Designing a minibinder against a Bacillaceae competence protein

The target was a competence protein from Bacillaceae: MFMRSQYTINKDFKYMKGYRDRHGKLCTLVKETEKTFMVDKSPLEIIDDSIVRIGYNLKGAMETSKRLLGNIYHHPVLVCPIQRIVLFPTQSAKHEECIWFNPNHIKRTTSHKRQTFITFSNGKTKIIRAKLCSFNSKLQIAEQLENMTRENRVS

The starting binder had 90 residues: HDDDDEDDAPRPGETPAQRRQRRYRRALRVLHRSFRGMARAIRRQIAARGDDSAASRRELEALLRELYGILYRFRRNAAKRYGVRFNPNQ

Predicted complex (target, then binder):
């Protein structure tokens, strides 16, 4: 499988998950609205590269989230303020099962056998190993951060 | 560097209002640093095109206006979070 050596998170980004290749290197499966591909970088490297490209870095983005949202577990990250791209993790960013989601593509969530069933705006679906209340709490906080980039709107 | 979580406690002689202002000023420093970096990056990207046209200048001005509009809203939200009066000129 051909892997991309570079990737910048954009509006079409839905979610990504790390996995190790046959040599133990952490790579990333990226799902966009119309494409699926591999990137020869970890999820955190992709996020940091995308943030550095717009003039700050992952550390600064995490600190910004902390100051705007307070002390919470697994902060969402504002990747691009102008494009209003916020990502949130399902669990610790260091965990191999961590999945990073763009809330803009999530249409609805429901419970499925103590797991979360996600329906995306493009009609595709995904089941993840997370309780619905935990996932929705993180989704709601990510949406709160994104809403701060917008003029006054009733959500 | 940032010890805000450990620094939630009042400092000797500090009133609650002074503590809220201190935490808010720290939040403002973080926001301004990040957004100045982003503004510099936008300026560099447009300058790298080598296009001095009026359309290019309008694009730069629009992007910077949007960026600073977002900063304004972030500053306002931080003021609400820390319970301090918002100063639009900060």
């Amino acid at each position: 499988m051909f892997m991309r050596s570079q990737y910048t998170i954009n509006k079409d980004f839905k979610y990504m998950k790390g996995y190790r290749d046959r040599h133990g290197k952490l790579c990333t499966l990226v799902k966009e609205t119309e494409k699926t591909f591999m990137v020869d970088k970890s999820p955190l490297e992709i996020i940091d590269d995308s943030i550095v490209r717009i003039g700050y870095n992952l550390k600064g983005a995490m600190e910004t989230s902390k100051r705007l949202l307070g002390n919470i577990y697994h902060h969402p990250v504002l990747v691009c303020p102008i494009q209003r791209i916020v990502l949130f993790p399902t669990q610790s960013a260091k965990h191999e099962e961590c999945i990073w989601f763009n809330p803009n593509h999530i249409k609805r969530t429901t419970s499925h056998k103590r797991q979360t069933f996600i329906t995306f705006s493009n009609g595709k679906t995904k089941i993840i190993r997370a309780k619905l209340c935990s996932f929705n709490s993180k989704l709601q906080i990510a949406e709160q951060l994104e809403n701060m980039t917008r003029e006054n709107r009733v959500s | 560097h940032d010890d805000d979580d450990e620094d939630d406690a009042p400092r000797p002689g500090e009133t609650p209002a002074q503590r809220r202002q201190r935490r808010y000023r720290r939040a403002l420093r973080v926001l301004h640093r990040s957004f100045r970096g982003m503004a510099r990056a936008i300026r560099r990207q447009i300058a790298a095109r080598g296009d001095d046209s009026a359309a290019s200048r309008r694009e730069l001005e629009a992007l910077l206006r949007e960026l600073y509009g977002i900063l304004y809203r972030f500053r306002r939200n931080a003021a609400k979070r820390y319970g301090v009066r918002f100063n639009p000129n900060q």

All structures and effects on binding were computed, not measured.

1. We begin with the binder edit E66Y: predicted to be a much worse binder. On helix 3, E66 had formed a salt bridge with target R84, and with tyrosine there, the binder could not be placed reliably. A bulky aromatic ring may have fitted poorly where a flexible polar side chain had sat. The starting sequence remained our working design.

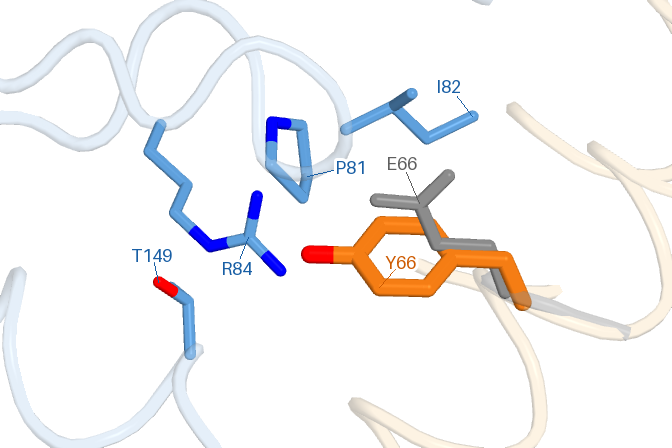
E66Y overlaid on the earlier pose, with the old side chain in gray, the new one in orange, and target P81, I82, R84 and T149 in blue. Dashes in these pictures mark polar contacts in a single prediction; some don't hold up in repeat predictions, and the text doesn't count them.

2. Owing to V30G and M38R, the complex was predicted to weaken sharply. On binder helix 2, V30 had rested against target E63, and M38 against target I54, Y56 and P81. No dependable arrangement emerged for the variant. Glycine may have loosened the helix, or arginine may have brought charge into a hydrophobic patch. Neither edit was kept.

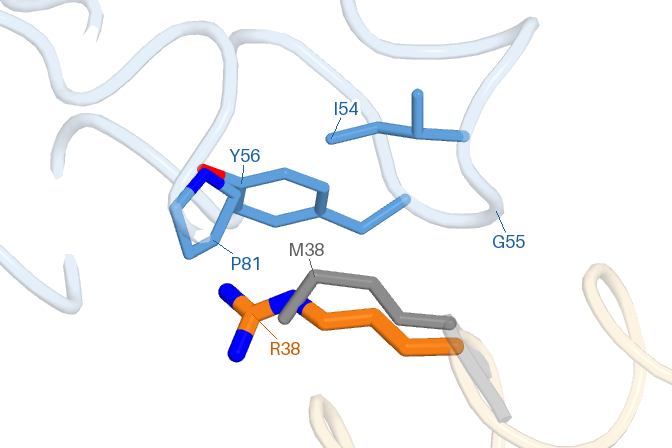
M38R overlaid on the earlier pose, beside target I54, G55, Y56 and P81.

3. The S34H and L63W variant was predicted to bind more strongly. On helix 2, S34 had only grazed target Y56, G60 and T64, whereas histidine lay against Y56, A61 and T64 and hydrogen-bonded to T64. On helix 3, W63 met target I82 as leucine had. The histidine ring plausibly filled a partly polar space, though this variant could not separate the edits. Both entered the working design.

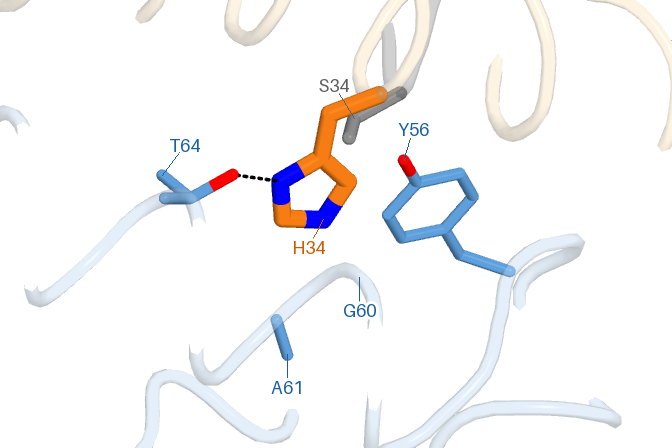
S34H among target Y56, G60, A61 and T64.

4. Next, S56N with N77H, both on helix 3: expected to be a better binder. Binder position 56 made no lasting target contact before or after, and H77 touched target M148 as asparagine had. Elsewhere, binder L67 gained contact with target I82, while binder Q45 lost its hydrogen bond to the backbone of target R53. These contacts did not clearly explain the gain. Both edits were carried forward.

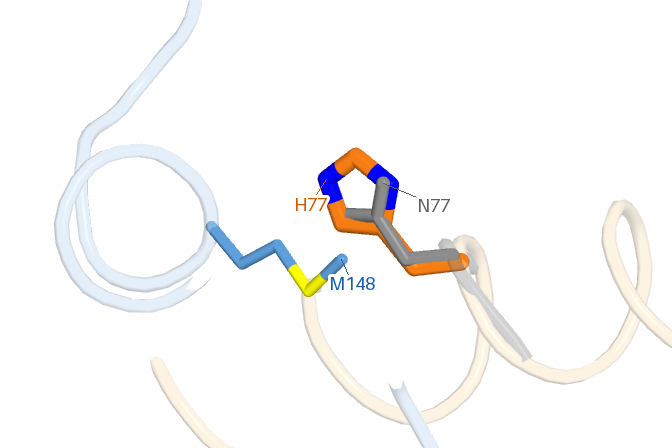
N77H beside target M148.

5. With A41V and F74L, the modelled complex weakened greatly. On helix 2, A41 had only brushed target I54 and G55, while F74 on helix 3 had nestled among target L68, L78, M148 and T149. The variant had no trustworthy placement. Valine might have crowded its neighbours, or leucine might have covered less hydrophobic surface. The working design stood.

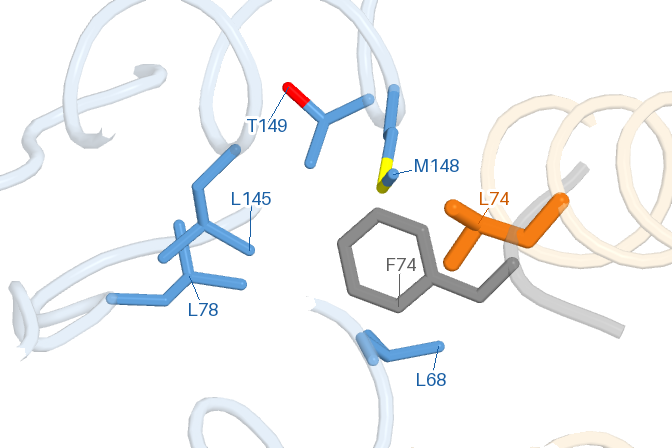
F74L among target L68, L78, L145, M148 and T149.

6. The I70T and R81L variant was expected to bind far less strongly. On helix 3, I70 had touched target P81 and T149, and threonine kept only T149. Further along, R81 had lain against target L68 and L69 and hydrogen-bonded to the L69 backbone, whereas leucine reached only L68. Either loss could have mattered, and a new salt bridge from binder R33 to target E63 apparently did not compensate. Both edits were dropped.

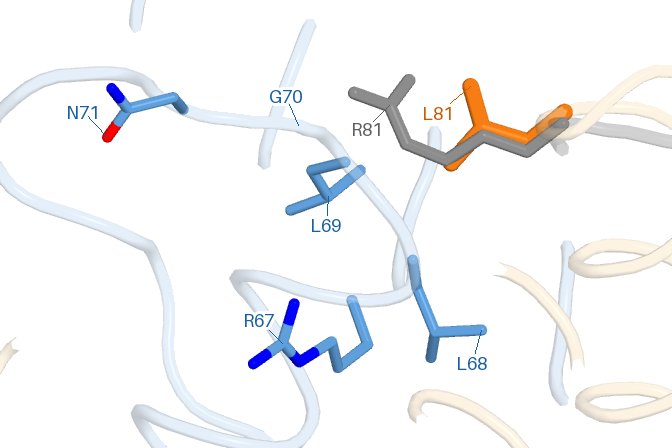
R81L near target R67, L68, L69, G70 and N71.

7. Then came I70F with R81M: predicted to be a much worse binder. The variant could not be positioned with confidence, so its contacts were unknown. Phenylalanine may have been too large for isoleucine's place against target P81 and T149, and methionine's side chain could not donate arginine's hydrogen bond to target L69. The working design was unchanged.

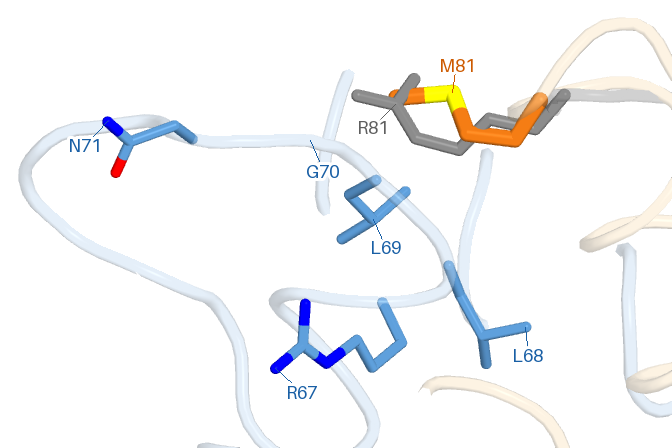
R81M near target R67, L68, L69, G70 and N71.

8. Owing to A27L and E66Y, the complex was expected to weaken severely. On helix 2, A27 had sat against target R67, while binder E66 had touched target I82 and paired with target R84. Again, no reliable complex emerged. Tyrosine had already been damaging alone, so it could have accounted for this result, leaving the effect of A27L unknown. Neither was retained.

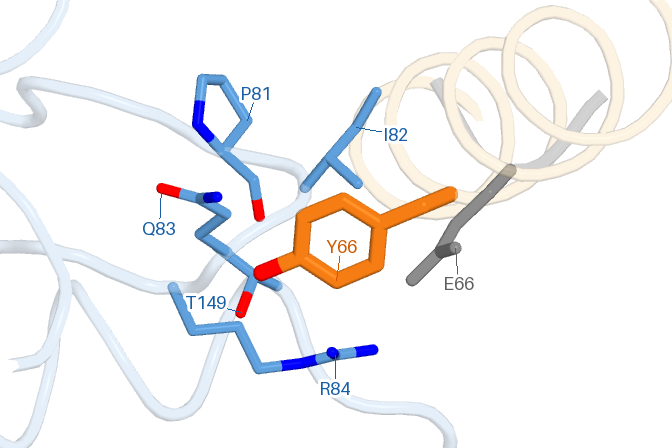
E66Y overlaid on the earlier pose, beside target P81, I82, Q83, R84 and T149.

9. The M38L and R81N variant was predicted to bind much less strongly. Binder M38 had contacted target I54 and P81, and binder R81 had reached target L68 and L69. The new arrangement was too uncertain to read. Leucine was still hydrophobic, but its branched shape may have fitted less well, and asparagine may have been too short to replace arginine. Both edits were set aside.

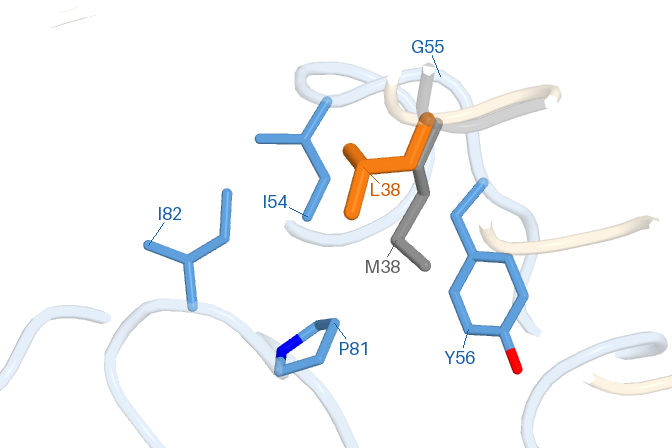
M38L among target I54, G55, Y56, P81 and I82.

10. Now E66Q alone: computed to be a roughly neutral change. Glutamine gave up the salt bridge but still touched target I82 and R84, and it hydrogen-bonded to the backbone of target P81 and I82. The charge therefore seemed dispensable when other polar contacts replaced it, suggesting that tyrosine's problem had been its size or shape. The working design kept E66.

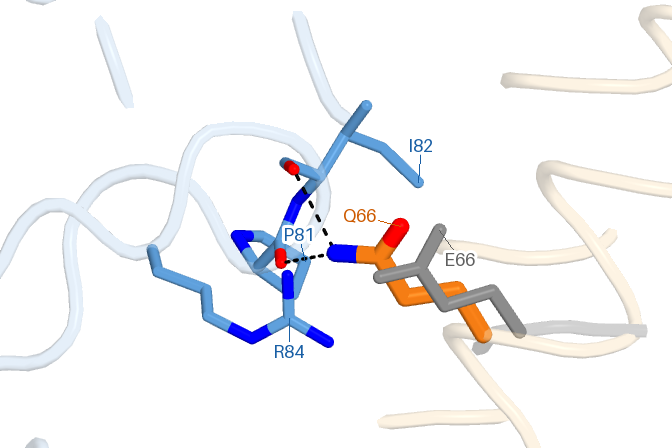
E66Q beside target P81, I82 and R84.

11. With F35T and R81L, the predicted complex became far weaker. On helix 2, F35 had just skimmed target P81, and threonine made no persistent contact. Binder L81 still touched target L68 and L69 but lacked the backbone hydrogen bond. That loss was again a suspect, although removing phenylalanine could also have disturbed the binder's own fold. Neither edit went forward.

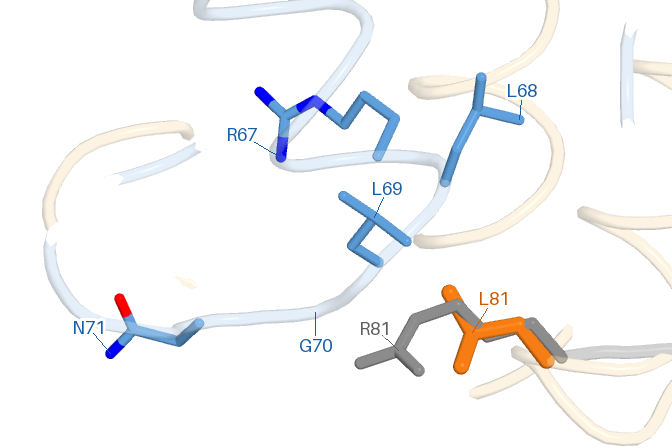
R81L beside target R67, L68, L69, G70 and N71.

12. The W63L variant was expected to bind more strongly. The restored leucine touched target I82 just as tryptophan had, and binder Q45 regained its hydrogen bond to the backbone of target R53. The smaller side chain may have let the helices settle more comfortably. This also pointed to S34H as the likely source of the gain in variant 3. W63L joined the working design.

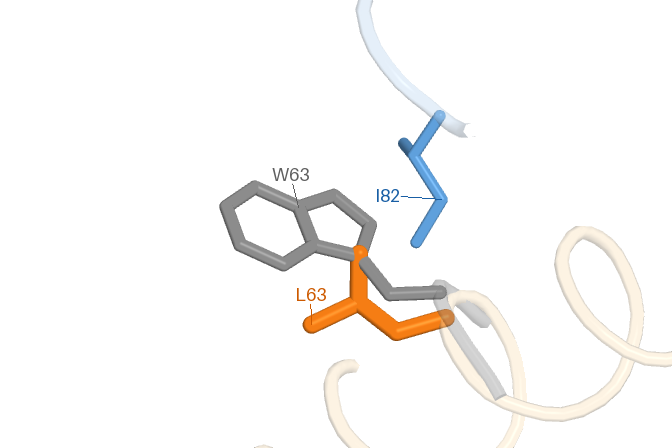
W63L beside target I82.

13. On helix 2, V30K with A41Y: predicted to be a much worse binder. V30 had touched target E63 and R67, while lysine kept only R67, placing two positive charges close together. Binder Y41 extended alanine's contact with target I54 to R53 and G55 and hydrogen-bonded to the R53 backbone. However, binder R26, L31 and R33 lost contact with target R67, L68 and Y56, respectively. Repulsion or added bulk may have shifted the helix. Both edits were discarded.

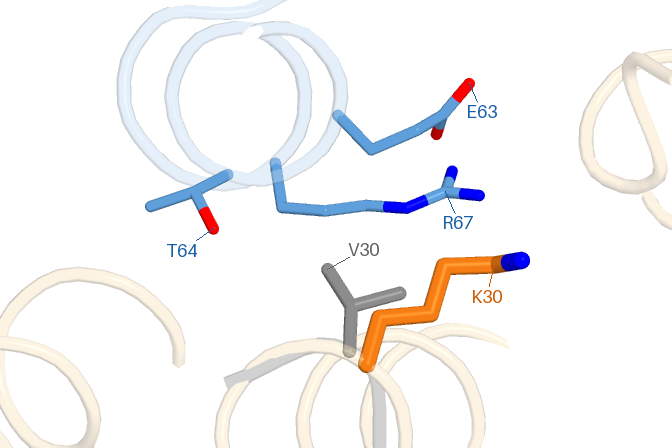
V30K near target E63, T64 and R67.

14. Owing to D2P and L31M, the complex was predicted to weaken greatly. In the binder's opening loop, proline lost the salt bridge from D2 to target K66, and binder D4 lost its bridge to K66 too. On helix 2, M31 kept leucine's contact with target L68 and added target T64, while binder H34 lost both its contact and its hydrogen bond with T64. Lost charge pairing or displacement of the histidine could have been responsible. The working design stayed as it was.

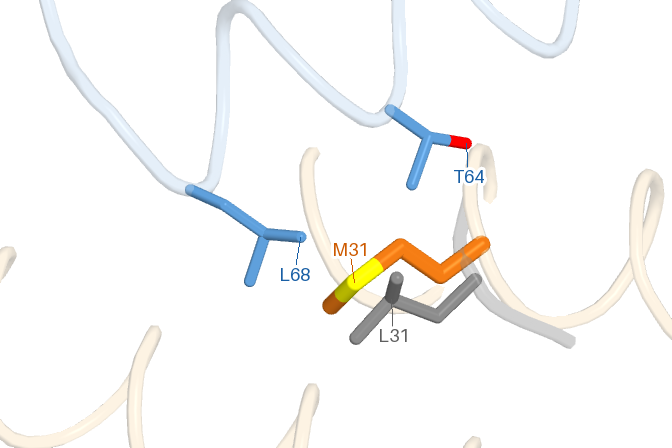
L31M beside target T64 and L68.

15. The F74L variant was predicted to bind about as strongly. Leucine retained target L68, M148 and T149 but no longer reached T64 or L78, so a smaller hydrophobic side chain seemed sufficient. That turned suspicion in variant 5 toward A41V or the combination, although the working design had changed since then. F74 was kept.

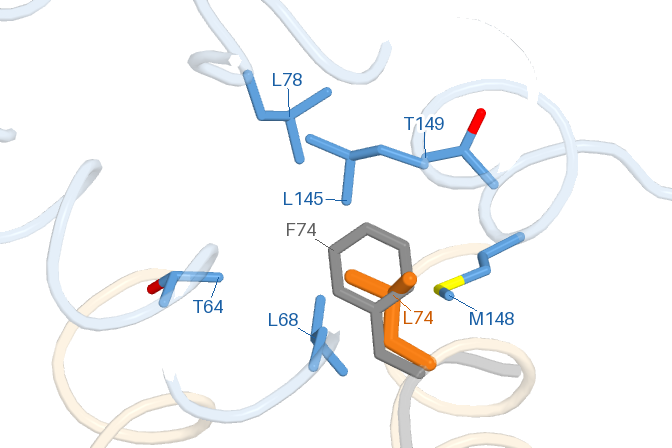
F74L among target T64, L68, L78, L145, M148 and T149.

The best design overall was variant 12, which carried S34H, S56N and N77H, with position 63 back to leucine. Its interface was modelled with confidence, and it was predicted to bind far better than the start.

Its sequence was: HDDDDEDDAPRPGETPAQRRQRRYRRALRVLHRHFRGMARAIRRQIAARGDDSAANRRELEALLRELYGILYRFRRHAAKRYGVRFNPNQ

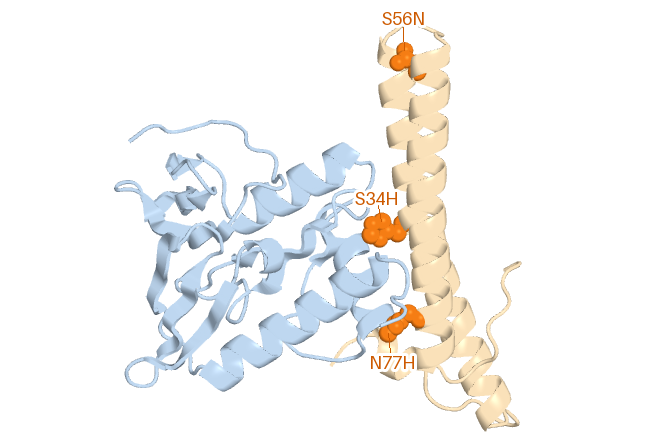
The whole final complex, with the target in pale blue, the binder in pale orange and the side chains that differ from the start as orange spheres.

So what did this target want from a binder? On helix 2, the predictions favored histidine at 34, lying against target Y56 and A61 and hydrogen-bonding to T64. Around it, they favored keeping the nonpolar V30, L31, M38 and A41, the last two facing target I54, though none was edited alone.

On helix 3, they favored leucine over tryptophan at 63, against target I82, and glutamate or glutamine at 66, beside target R84. Either phenylalanine or leucine served at 74, against target L68 and M148. The best design also kept I70 against target P81 and T149, R81 bonded to the backbone of target L69, and the acidic D2 and D4 near target K66. Binder N56 and H77 were supported only as a pair.

The clearest thing to avoid was tyrosine at binder position 66. More tentatively, because these edits came in pairs, the predictions disfavored positive charge at 30 or 38, larger side chains at 41, replacing I70 or R81, and losing the acidic side chain at 2.